# Fitting a nanobody to an NHL repeat protein

This site poses a problem of mixed chemistry: a binder must cover aromatic and aliphatic side chains while accommodating charged neighbours and loop backbones that need hydrogen-bond partners. The target is an NHL repeat containing protein-like protein from Bdelloidea, possibly a single domain of it, and the binder is a nanobody. All structures and binding effects here are computed estimates, untested by experiment.

Target sequence: MIVKWVPNSTTGILVAGNPGYYGSDSNSLDWPRCMHLDEDRAALYVADTSNNRIQKFMIGSNRTGITVAGGNGAGSNLNQLNDPSGVWVTRNGQTLYIADTNNNRVMRWNLGDTQGSVVAGSATGVAGSTNTLLSSPGDVALDPTETYLYVSDYYNNRVQRFVLQ

Starting nanobody: QVQLQESGGGLVQAGGSLRLSCTTSGFKSSNFILSWFRQAPGEEREFVGAIIDGFDEEYYADSVKGRFTISRDNAKNTFYLQMNSLKTEDTAVYYCAAFIFDVEGMSLIQYWGQGTQVTVSS

Modelled complex:
């Protein structure tokens, strides 16, 4: 089952364990999960998995992308990411939620901050299947009220819902 | 070579409707961000809306939400901007654009049409 990227979705999408890899040069697999468009600002946020960072591009600008989260080497420190594969920008354009895949966590990162905070999964990067732990989370989404965080908990073959507060 | 060409611009009365077309050619893969922008005289180019090719996800600037709709006809290699309930403030040159994300270079490659004039009279 492929997780459909739907901005402003009111419901979480159940994900049955399908690997997020197609094994091709196309970026179709990464495209739906690895980016999110802030339509009010025409800003595209992209998970740059292999460089352990989130990039921001202004659509319609000749500017290159800028790093807005991570970019401090691979690792589990709060200023680092490790193979991030998903990103979601809030409606007001000020906060990112990041599937920090190889750290088995979801990071909340306010734009302009030098580090994020862990909002789901492990503070130390360990994988697990408990109600508080994740294993290779691949995608994140918010509901339209931005009350709930939905996480594709890929290696646990489930979608987890967390109350944001 | 990726090419985009707009058509369908013209003069329309306020409250009226107009449909713009953007014919595309030279696309080698799917997963483009297909977009409309507009530029009034003396103003910066303004985002109007976008769709991600291959997904039913539509994005619109606040100024056009509920009045404008983007759609695509893959059989004709064309995407459209349906503009309803037009206002004099919608007067502008309208551009279609396509954005391709180059994963290897981590860059956003941009292709632009030539523009088509839309004039909304009171």
């Amino acid at each position: 089952m492929i997780v459909k990227w739907v901005p402003n979705s009111t419901t979480g999408i159940l994900v049955a364990g399908n690997p997020g890899y197609y094994g091709s040069d196309s970026n179709s697999l990464d495209w739906p999960r690895c980016m999110h468009l802030d339509e009010d600002r025409a800003a595209l946020y992209v998970a740059d998995t292999s460089n352990n960072r989130i990039q921001k591009f202004m659509i319609g600008s000749n500017r290159t992308g800028i790093t807005v989260a991570g970019g401090n080497g691979a690792g589990s420190n709060l200023n680092q990411l490790n193979d991030p594969s998903g990103v979601w920008v809030t409606r007001n354009g000020q906060t990112l939620y990041i599937a920090d895949t190889n750290n088995n966590r979801v990071m909340r990162w306010n734009l302009g901050d030098t580090q994020g905070s862990v909002v789901a999964g492990s503070a130390t990067g360990v994988a697990g299947s408990t109600n508080t732990l994740l294993s290779s989370p691949g995608d994140v989404a918010l509901d339209p009220t931005e009350t709930y965080l939905y996480v594709s908990d890929y290696y646990n073959n489930r979608v987890q819902r967390f109350v944001l507060q | 070579q990726v090419q985009l060409q707009e058509s369908g611009g013209g003069l329309v009365q306020a409250g009226g409707s107009l449909r713009l077309s953007c014919t595309t050619s030279g696309f080698k893969s799917s997963n483009f961000i297909l977009s409309w922008f507009r530029q009034a005289p003396g103003e910066e180019r303004e985002f109007v809306g976008a769709i991600i090719d291959g997904f039913d996800e539509e994005y619109y600037a606040d100024s056009v939400k509920g009045r404008f709709t983007i759609s695509r006809d893959n059989a004709k290699n064309t995407f459209y901007l349906q503009m309803n309930s037009l206002k004099t403030e919608d007067t502008a040159v309208y551009y279609c654009a396509a954005f391709i994300f180059d994963v290897e270079g981590m860059s956003l490659i941009q292709y632009w049409g030539q523009g088509t004039q839309v004039t909304v009279s009171s």

Numbering is sequential along each chain, not by an antibody scheme. Every replacement is in the nanobody, and each variant is built on and compared with the baseline, the best design so far.

## 1. Ile33Val

Ile33 in CDR1 rests against target Leu44. What follows from shortening it to valine?

Result: Predicted affinity decreases, and no reliable pose emerges. Valine may be too short to reach the hydrophobic surface.

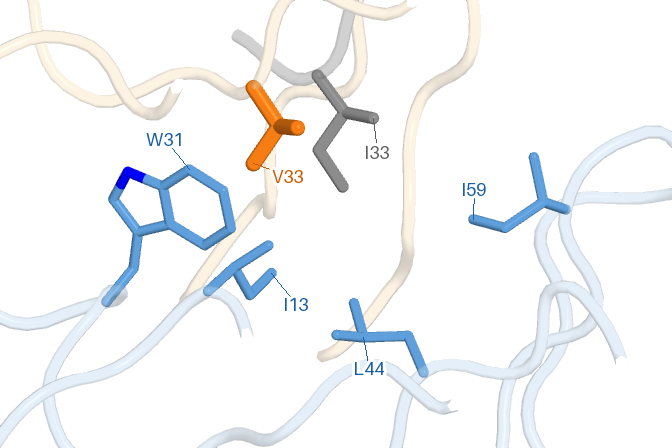
Ile33Val, with the old side chain gray, the new one orange, and target Ile13, Trp31, Leu44 and Ile59 blue. The close-ups each come from a single predicted structure, whose polar contacts are dashed; the text follows the consensus of the predictions, so the two can differ.

## 2. Ser30Lys, Ile52Asp, Glu57Ile

Ser30 in CDR1 and Ile52 and Glu57 in CDR2 have no consistent target contacts. Does changing their charges matter?

Result: The variant underperforms badly in silico and cannot be placed with confidence. The earlier contacts do not explain the loss, and no single replacement can be blamed.

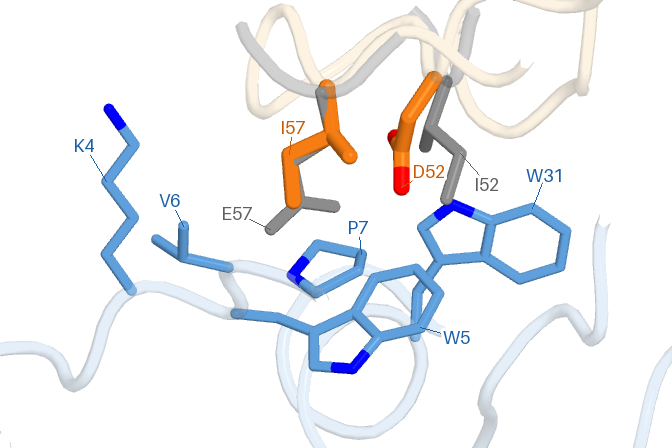
Ile52Asp and Glu57Ile overlaid on the baseline pose, near target Lys4, Trp5 and Trp31.

## 3. Val103Thr

Val103 in CDR3 has no regular partner on the target. How does the more polar threonine fare?

Result: Predicted affinity holds level, and the baseline stays. Threonine meets target Leu29, a contact that apparently adds little.

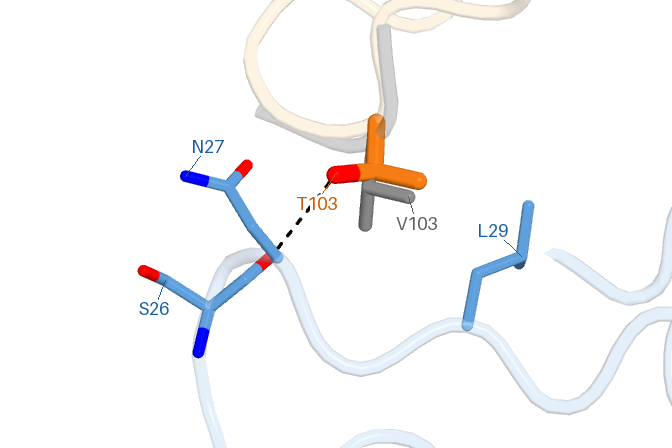
Val103Thr beside target Ser26, Asn27 and Leu29.

## 4. Glu57Asp, Phe101Ser, Met106Gly

In CDR3, Phe101 contacts target Trp31, Val46 and Phe57, and Met106 contacts target Asp48 and Gln55. Binder Glu57 has no stable partner. What if all three shrink?

Result: Predicted affinity decreases, leaving the pose uncertain. Removing two large hydrophobic side chains is a plausible cause, though neither replacement is tested alone.

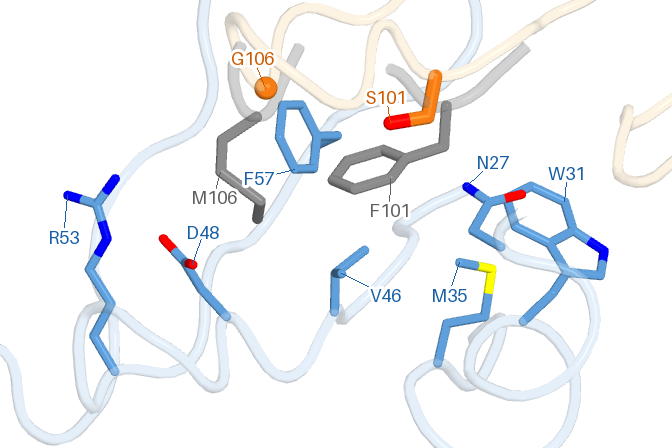
Met106Gly and Phe101Ser overlaid on the baseline pose, near target Trp31, Val46, Asp48 and Phe57.

## 5. Ile33Met

What happens when Ile33, which touches target Leu44, becomes a longer, flexible methionine?

Result: The variant ties in silico and is not kept. Methionine lies against target Trp31 and Ile59 instead, probably an even trade of hydrophobic contacts.

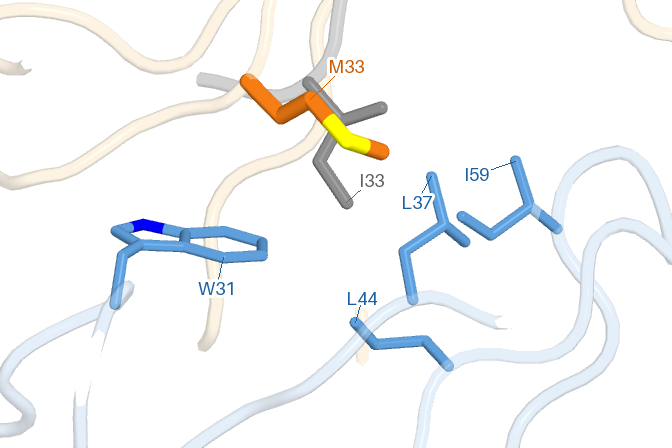
Ile33Met among target Trp31, Leu37, Leu44 and Ile59.

## 6. Gln110Tyr

Gln110 in CDR3 grazes the target loop at Gly60, Ser61 and Asn62. What does an aromatic ring do here?

Result: It underperforms in silico, with no dependable pose. Tyrosine may be too bulky or rigid to sit beside this loop.

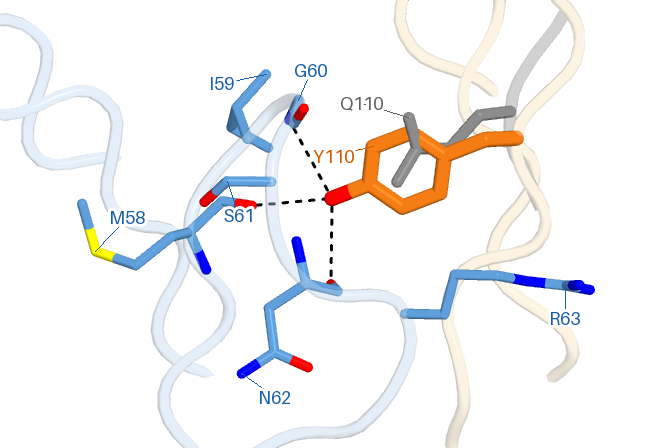
Gln110Tyr beside target Gly60, Ser61 and Asn62.

## 7. Phe32Trp

Phe32 in CDR1 makes no lasting target contact. Does a larger ring change anything?

Result: Predicted affinity is about the same, so phenylalanine stays. Tryptophan also finds no partner, which probably explains the tie.

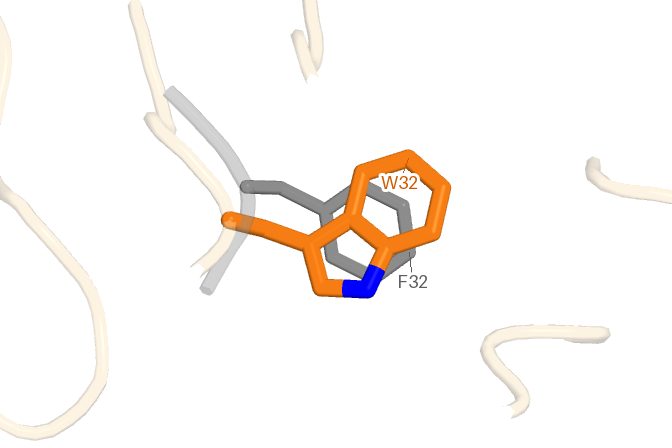
Phe32Trp, with no target residue near enough to draw.

## 8. Asp56Asn

Asp56 in CDR2 has no persistent contact with the target. What follows from removing its charge?

Result: Little changes in silico, and the baseline stands. Asparagine is equally unengaged, suggesting that this charge matters little.

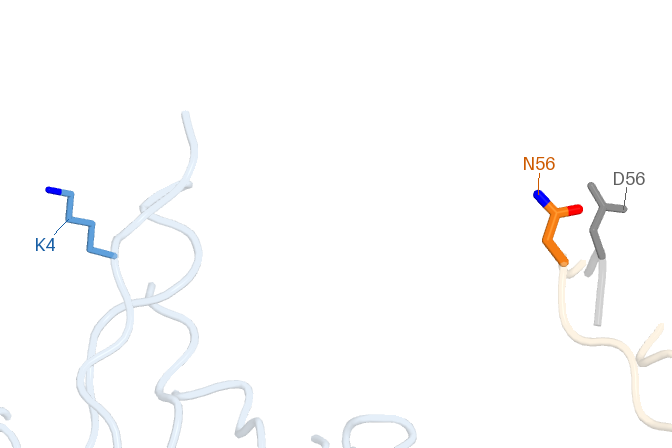
Asp56Asn near target Lys4.

## 9. Phe101Leu

Phe101 sits against target Trp31, Val46 and Phe57. How does a smaller, aliphatic side chain compare?

Result: Predicted affinity increases greatly, and this variant becomes the baseline. Leucine keeps the contacts with target Val46 and Phe57. Elsewhere in the binder, Ile52 reaches target Met35, Glu57 forms a salt bridge with target Arg33, and Met106 meets target Phe57. Less bulk at this hydrophobic position may let CDR2 and CDR3 both seat better.

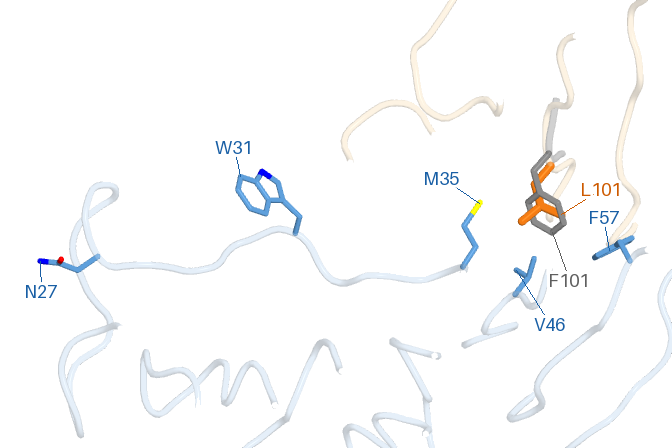
Phe101Leu among target Trp31, Met35, Val46 and Phe57.

## 10. Ile33Leu

Ile33 still contacts target Leu44. What if its branch point moves, as in leucine?

Result: The variant matches the baseline in silico and is not adopted. Leu33 only brushes target Trp31 and Ile59, while binder Leu101 gains contact with target Trp31. Binder Phe55 and Glu57 both lose target Arg33, so that salt bridge may be dispensable.

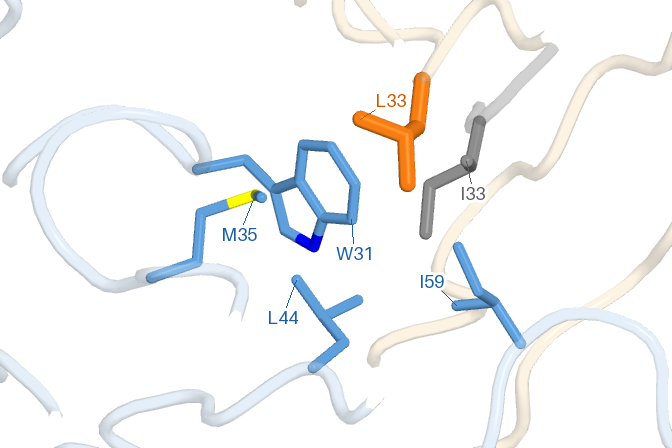
Ile33Leu among target Trp31, Met35, Leu44 and Ile59.

## 11. Ser35Asn, Phe55Arg, Leu101Glu

Ser35 in CDR1 skims target Ile59, Phe55 in CDR2 lies on target Arg33, and Leu101 meets target Val46 and Phe57. How do an amide and two charges fare?

Result: Predicted affinity decreases sharply, and the model settles on no clear pose. Burying glutamate in a hydrophobic patch is probably costly, and arginine may repel target Arg33, but the effects cannot be separated.

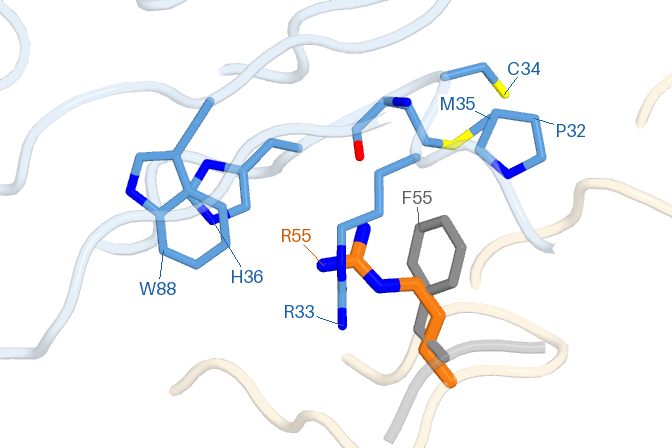
Phe55Arg overlaid on the baseline pose, near target Pro32, Arg33 and Met35.

## 12. Ser35Met, Glu57Arg, Ser107Gly

Binder Glu57 pairs with target Arg33, while Ser35 and CDR3's Ser107 lightly touch target Ile59 and Phe57, respectively. What comes of reversing the charge and resizing both serines?

Result: In silico, the variant underperforms by a wide margin. Binder Met35 rests on target Ile59, but Arg57 and Gly107 make only glancing contacts. The pose shifts: framework Phe47 loses target Ala42 and Ile59, and binder Tyr59 loses target His36. Repulsion from target Arg33 may contribute.

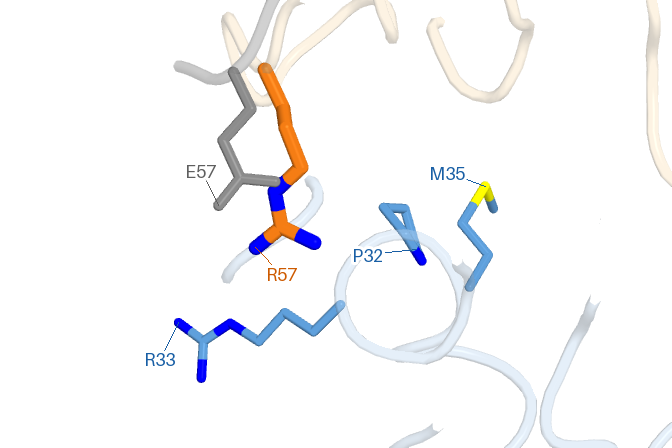
Glu57Arg near target Pro32, Arg33 and Met35, with the old binder overlaid on the new pose.

## 13. Ile52Asp, Glu57Ile, Gln110Ser

Ile52 contacts target Met35, Glu57 pairs with target Arg33, and Gln110 now hydrogen-bonds to the backbone of target Ser61. What happens when all three change?

Result: A large decrease in predicted affinity follows, without a trustworthy pose. The CDR2 replacements also occur in variant 2, which casts suspicion on that pair, perhaps because aspartate puts a charge beside hydrophobic target Met35.

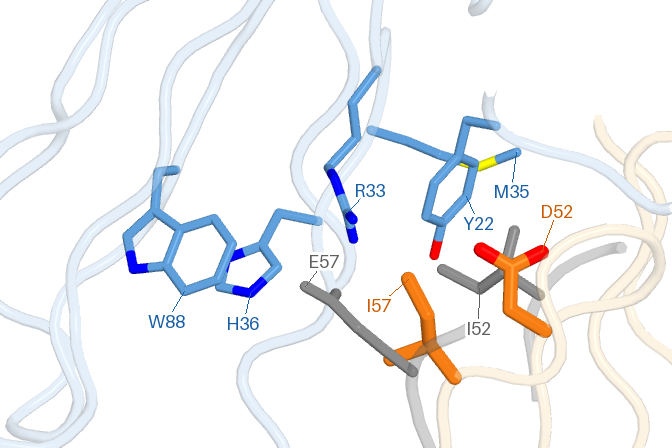
Glu57Ile and Ile52Asp near target Arg33, Met35 and His36.

## 14. Ile52Val, Phe99Tyr, Ser107Thr

Ile52 meets target Met35, Phe99 in CDR3 covers target Ile59 and Gly60, and Ser107 grazes target Phe57. How do three conservative replacements add up?

Result: Predicted affinity decreases. Val52 touches target Trp31 and Met35, Tyr99 adds a hydrogen bond to the backbone of target Gly60, and Thr107 makes little contact. CDR2 loses contacts with target Arg33 and His36, which may together outweigh the gains, though the cause is unclear.

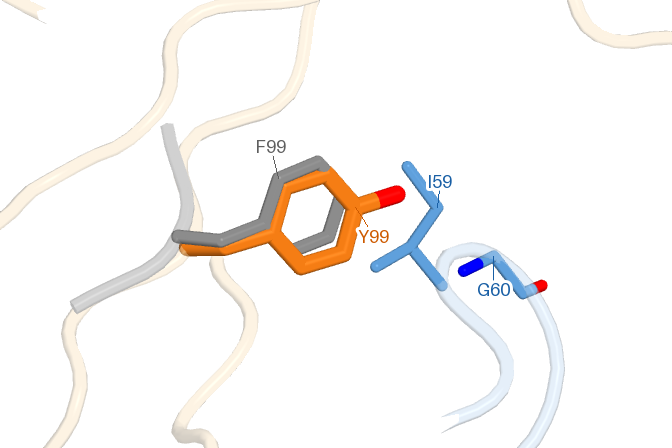
Phe99Tyr beside target Ile59 and Gly60.

## 15. Leu108Met

Leu108 in CDR3 nestles against target Leu44, Phe57 and Ile59. What does an unbranched side chain do?

Result: Predicted affinity hardly moves, and leucine stays. Methionine contacts target Phe57 and Arg63, and its backbone hydrogen-bonds to that of Arg63. Lost contacts, including those of binder Tyr59 with target His36 and binder Gln110 with target Ser61, may offset this.

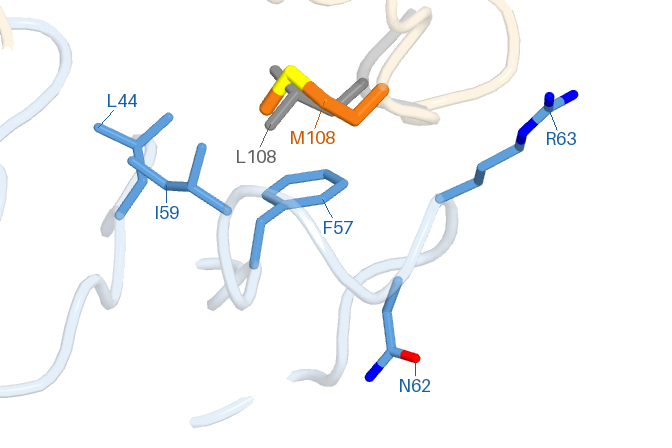
Leu108Met among target Leu44, Phe57, Ile59 and Arg63.

## 16. Phe99Ser, Ser107Tyr, Gln110Ser

Phe99 covers target Ile59 and Gly60, Ser107 skims target Phe57, and Gln110 bonds to the backbone of target Ser61. What follows from redistributing bulk within CDR3?

Result: The variant outperforms the baseline in silico and replaces it. In a shifted pose, Ser99 only brushes target Gly60, while Tyr107 lies along target Asn62, Arg63 and Thr64 and hydrogen-bonds to the Asn62 backbone. Ser110 touches target Gly60 and bonds to target Ser61 and Asn62, and binder Met106 gains a backbone-to-backbone bond with target Gly65. The smaller residues may let CDR3 settle along this loop, but the credit belongs to the combination.

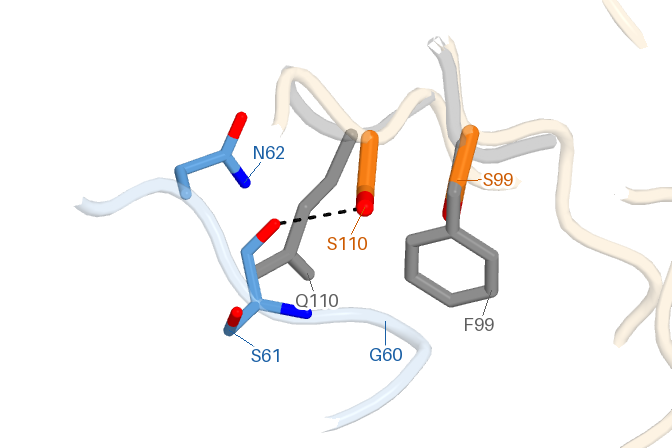
Gln110Ser and Phe99Ser near target Gly60, Ser61 and Asn62, with the old binder overlaid on the new pose.

## 17. Asp53Trp

Asp53 in CDR2 just reaches target Trp31. How does a large aromatic side chain fare there?

Result: Predicted affinity decreases. The new tryptophan finds no stable partner, so the contacts offer little explanation.

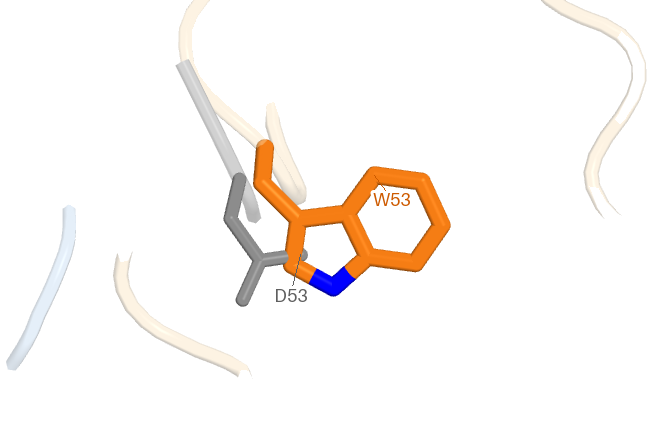
Asp53Trp, with no target residue near enough to draw.

## 18. Asn31Met, Val103Ser, Ile109Tyr

Asn31 in CDR1 rests on target Trp31. In CDR3, Val103 has no regular partner, and Ile109 grazes target Ser61 and Asn62. What do these replacements do together?

Result: The variant draws level in silico and is not kept. Met31 brushes target Met35, Ser103 remains unengaged, and Tyr109 grazes the same loop. None appears to add a substantial contact.

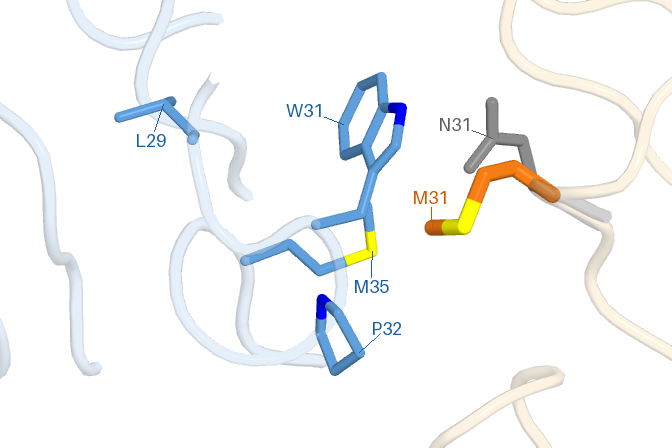
Asn31Met near target Leu29, Trp31, Pro32 and Met35.

## What the predictions favor

The best design is variant 16, which carries Phe99Ser, Phe101Leu, Ser107Tyr and Gln110Ser. It far outperforms the start in silico, and its interface is modeled with confidence.

Final nanobody: QVQLQESGGGLVQAGGSLRLSCTTSGFKSSNFILSWFRQAPGEEREFVGAIIDGFDEEYYADSVKGRFTISRDNAKNTFYLQMNSLKTEDTAVYYCAASILDVEGMYLISYWGQGTQVTVSS

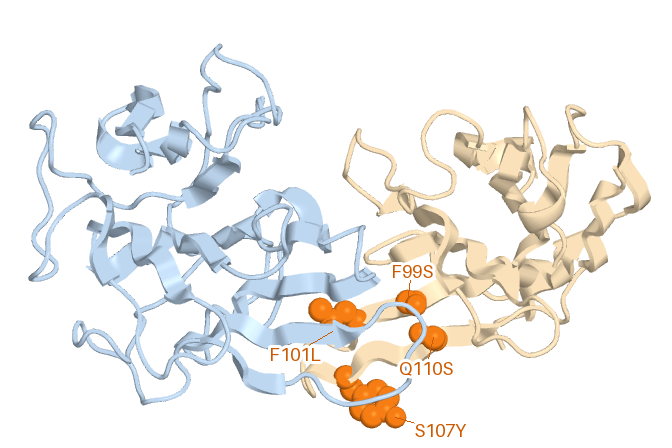
The final complex, with the target pale blue, the binder pale orange and the side chains that differ from the start as orange spheres.

The predictions favor hydrophobic cover for target Trp31, Val46, Phe57 and Ile59, supplied by binder Ile33, Leu101, Met106 and Leu108. Leucine at 101 is the one gain traced to a single replacement. Position 33 accepts isoleucine, leucine or methionine but fares worse with valine, and 108 tolerates methionine.

Along the target loop from Gly60 to Gly65, the models favor backbone hydrogen bonds, with small serines at binder 99 and 110 combined with tyrosine at 107. Elsewhere, binder Ile52, Phe55 and Tyr59 cover target Pro32, Met35 and Leu37, and framework Lys65, never varied, pairs with target Glu39.

The predictions disfavor tyrosine at binder 110 and tryptophan at 53. Combined replacements also argue, less specifically, against charges at binder 52, 55 and 101, arginine or isoleucine at 57, and stripping the hydrophobic side chains from 101 and 106.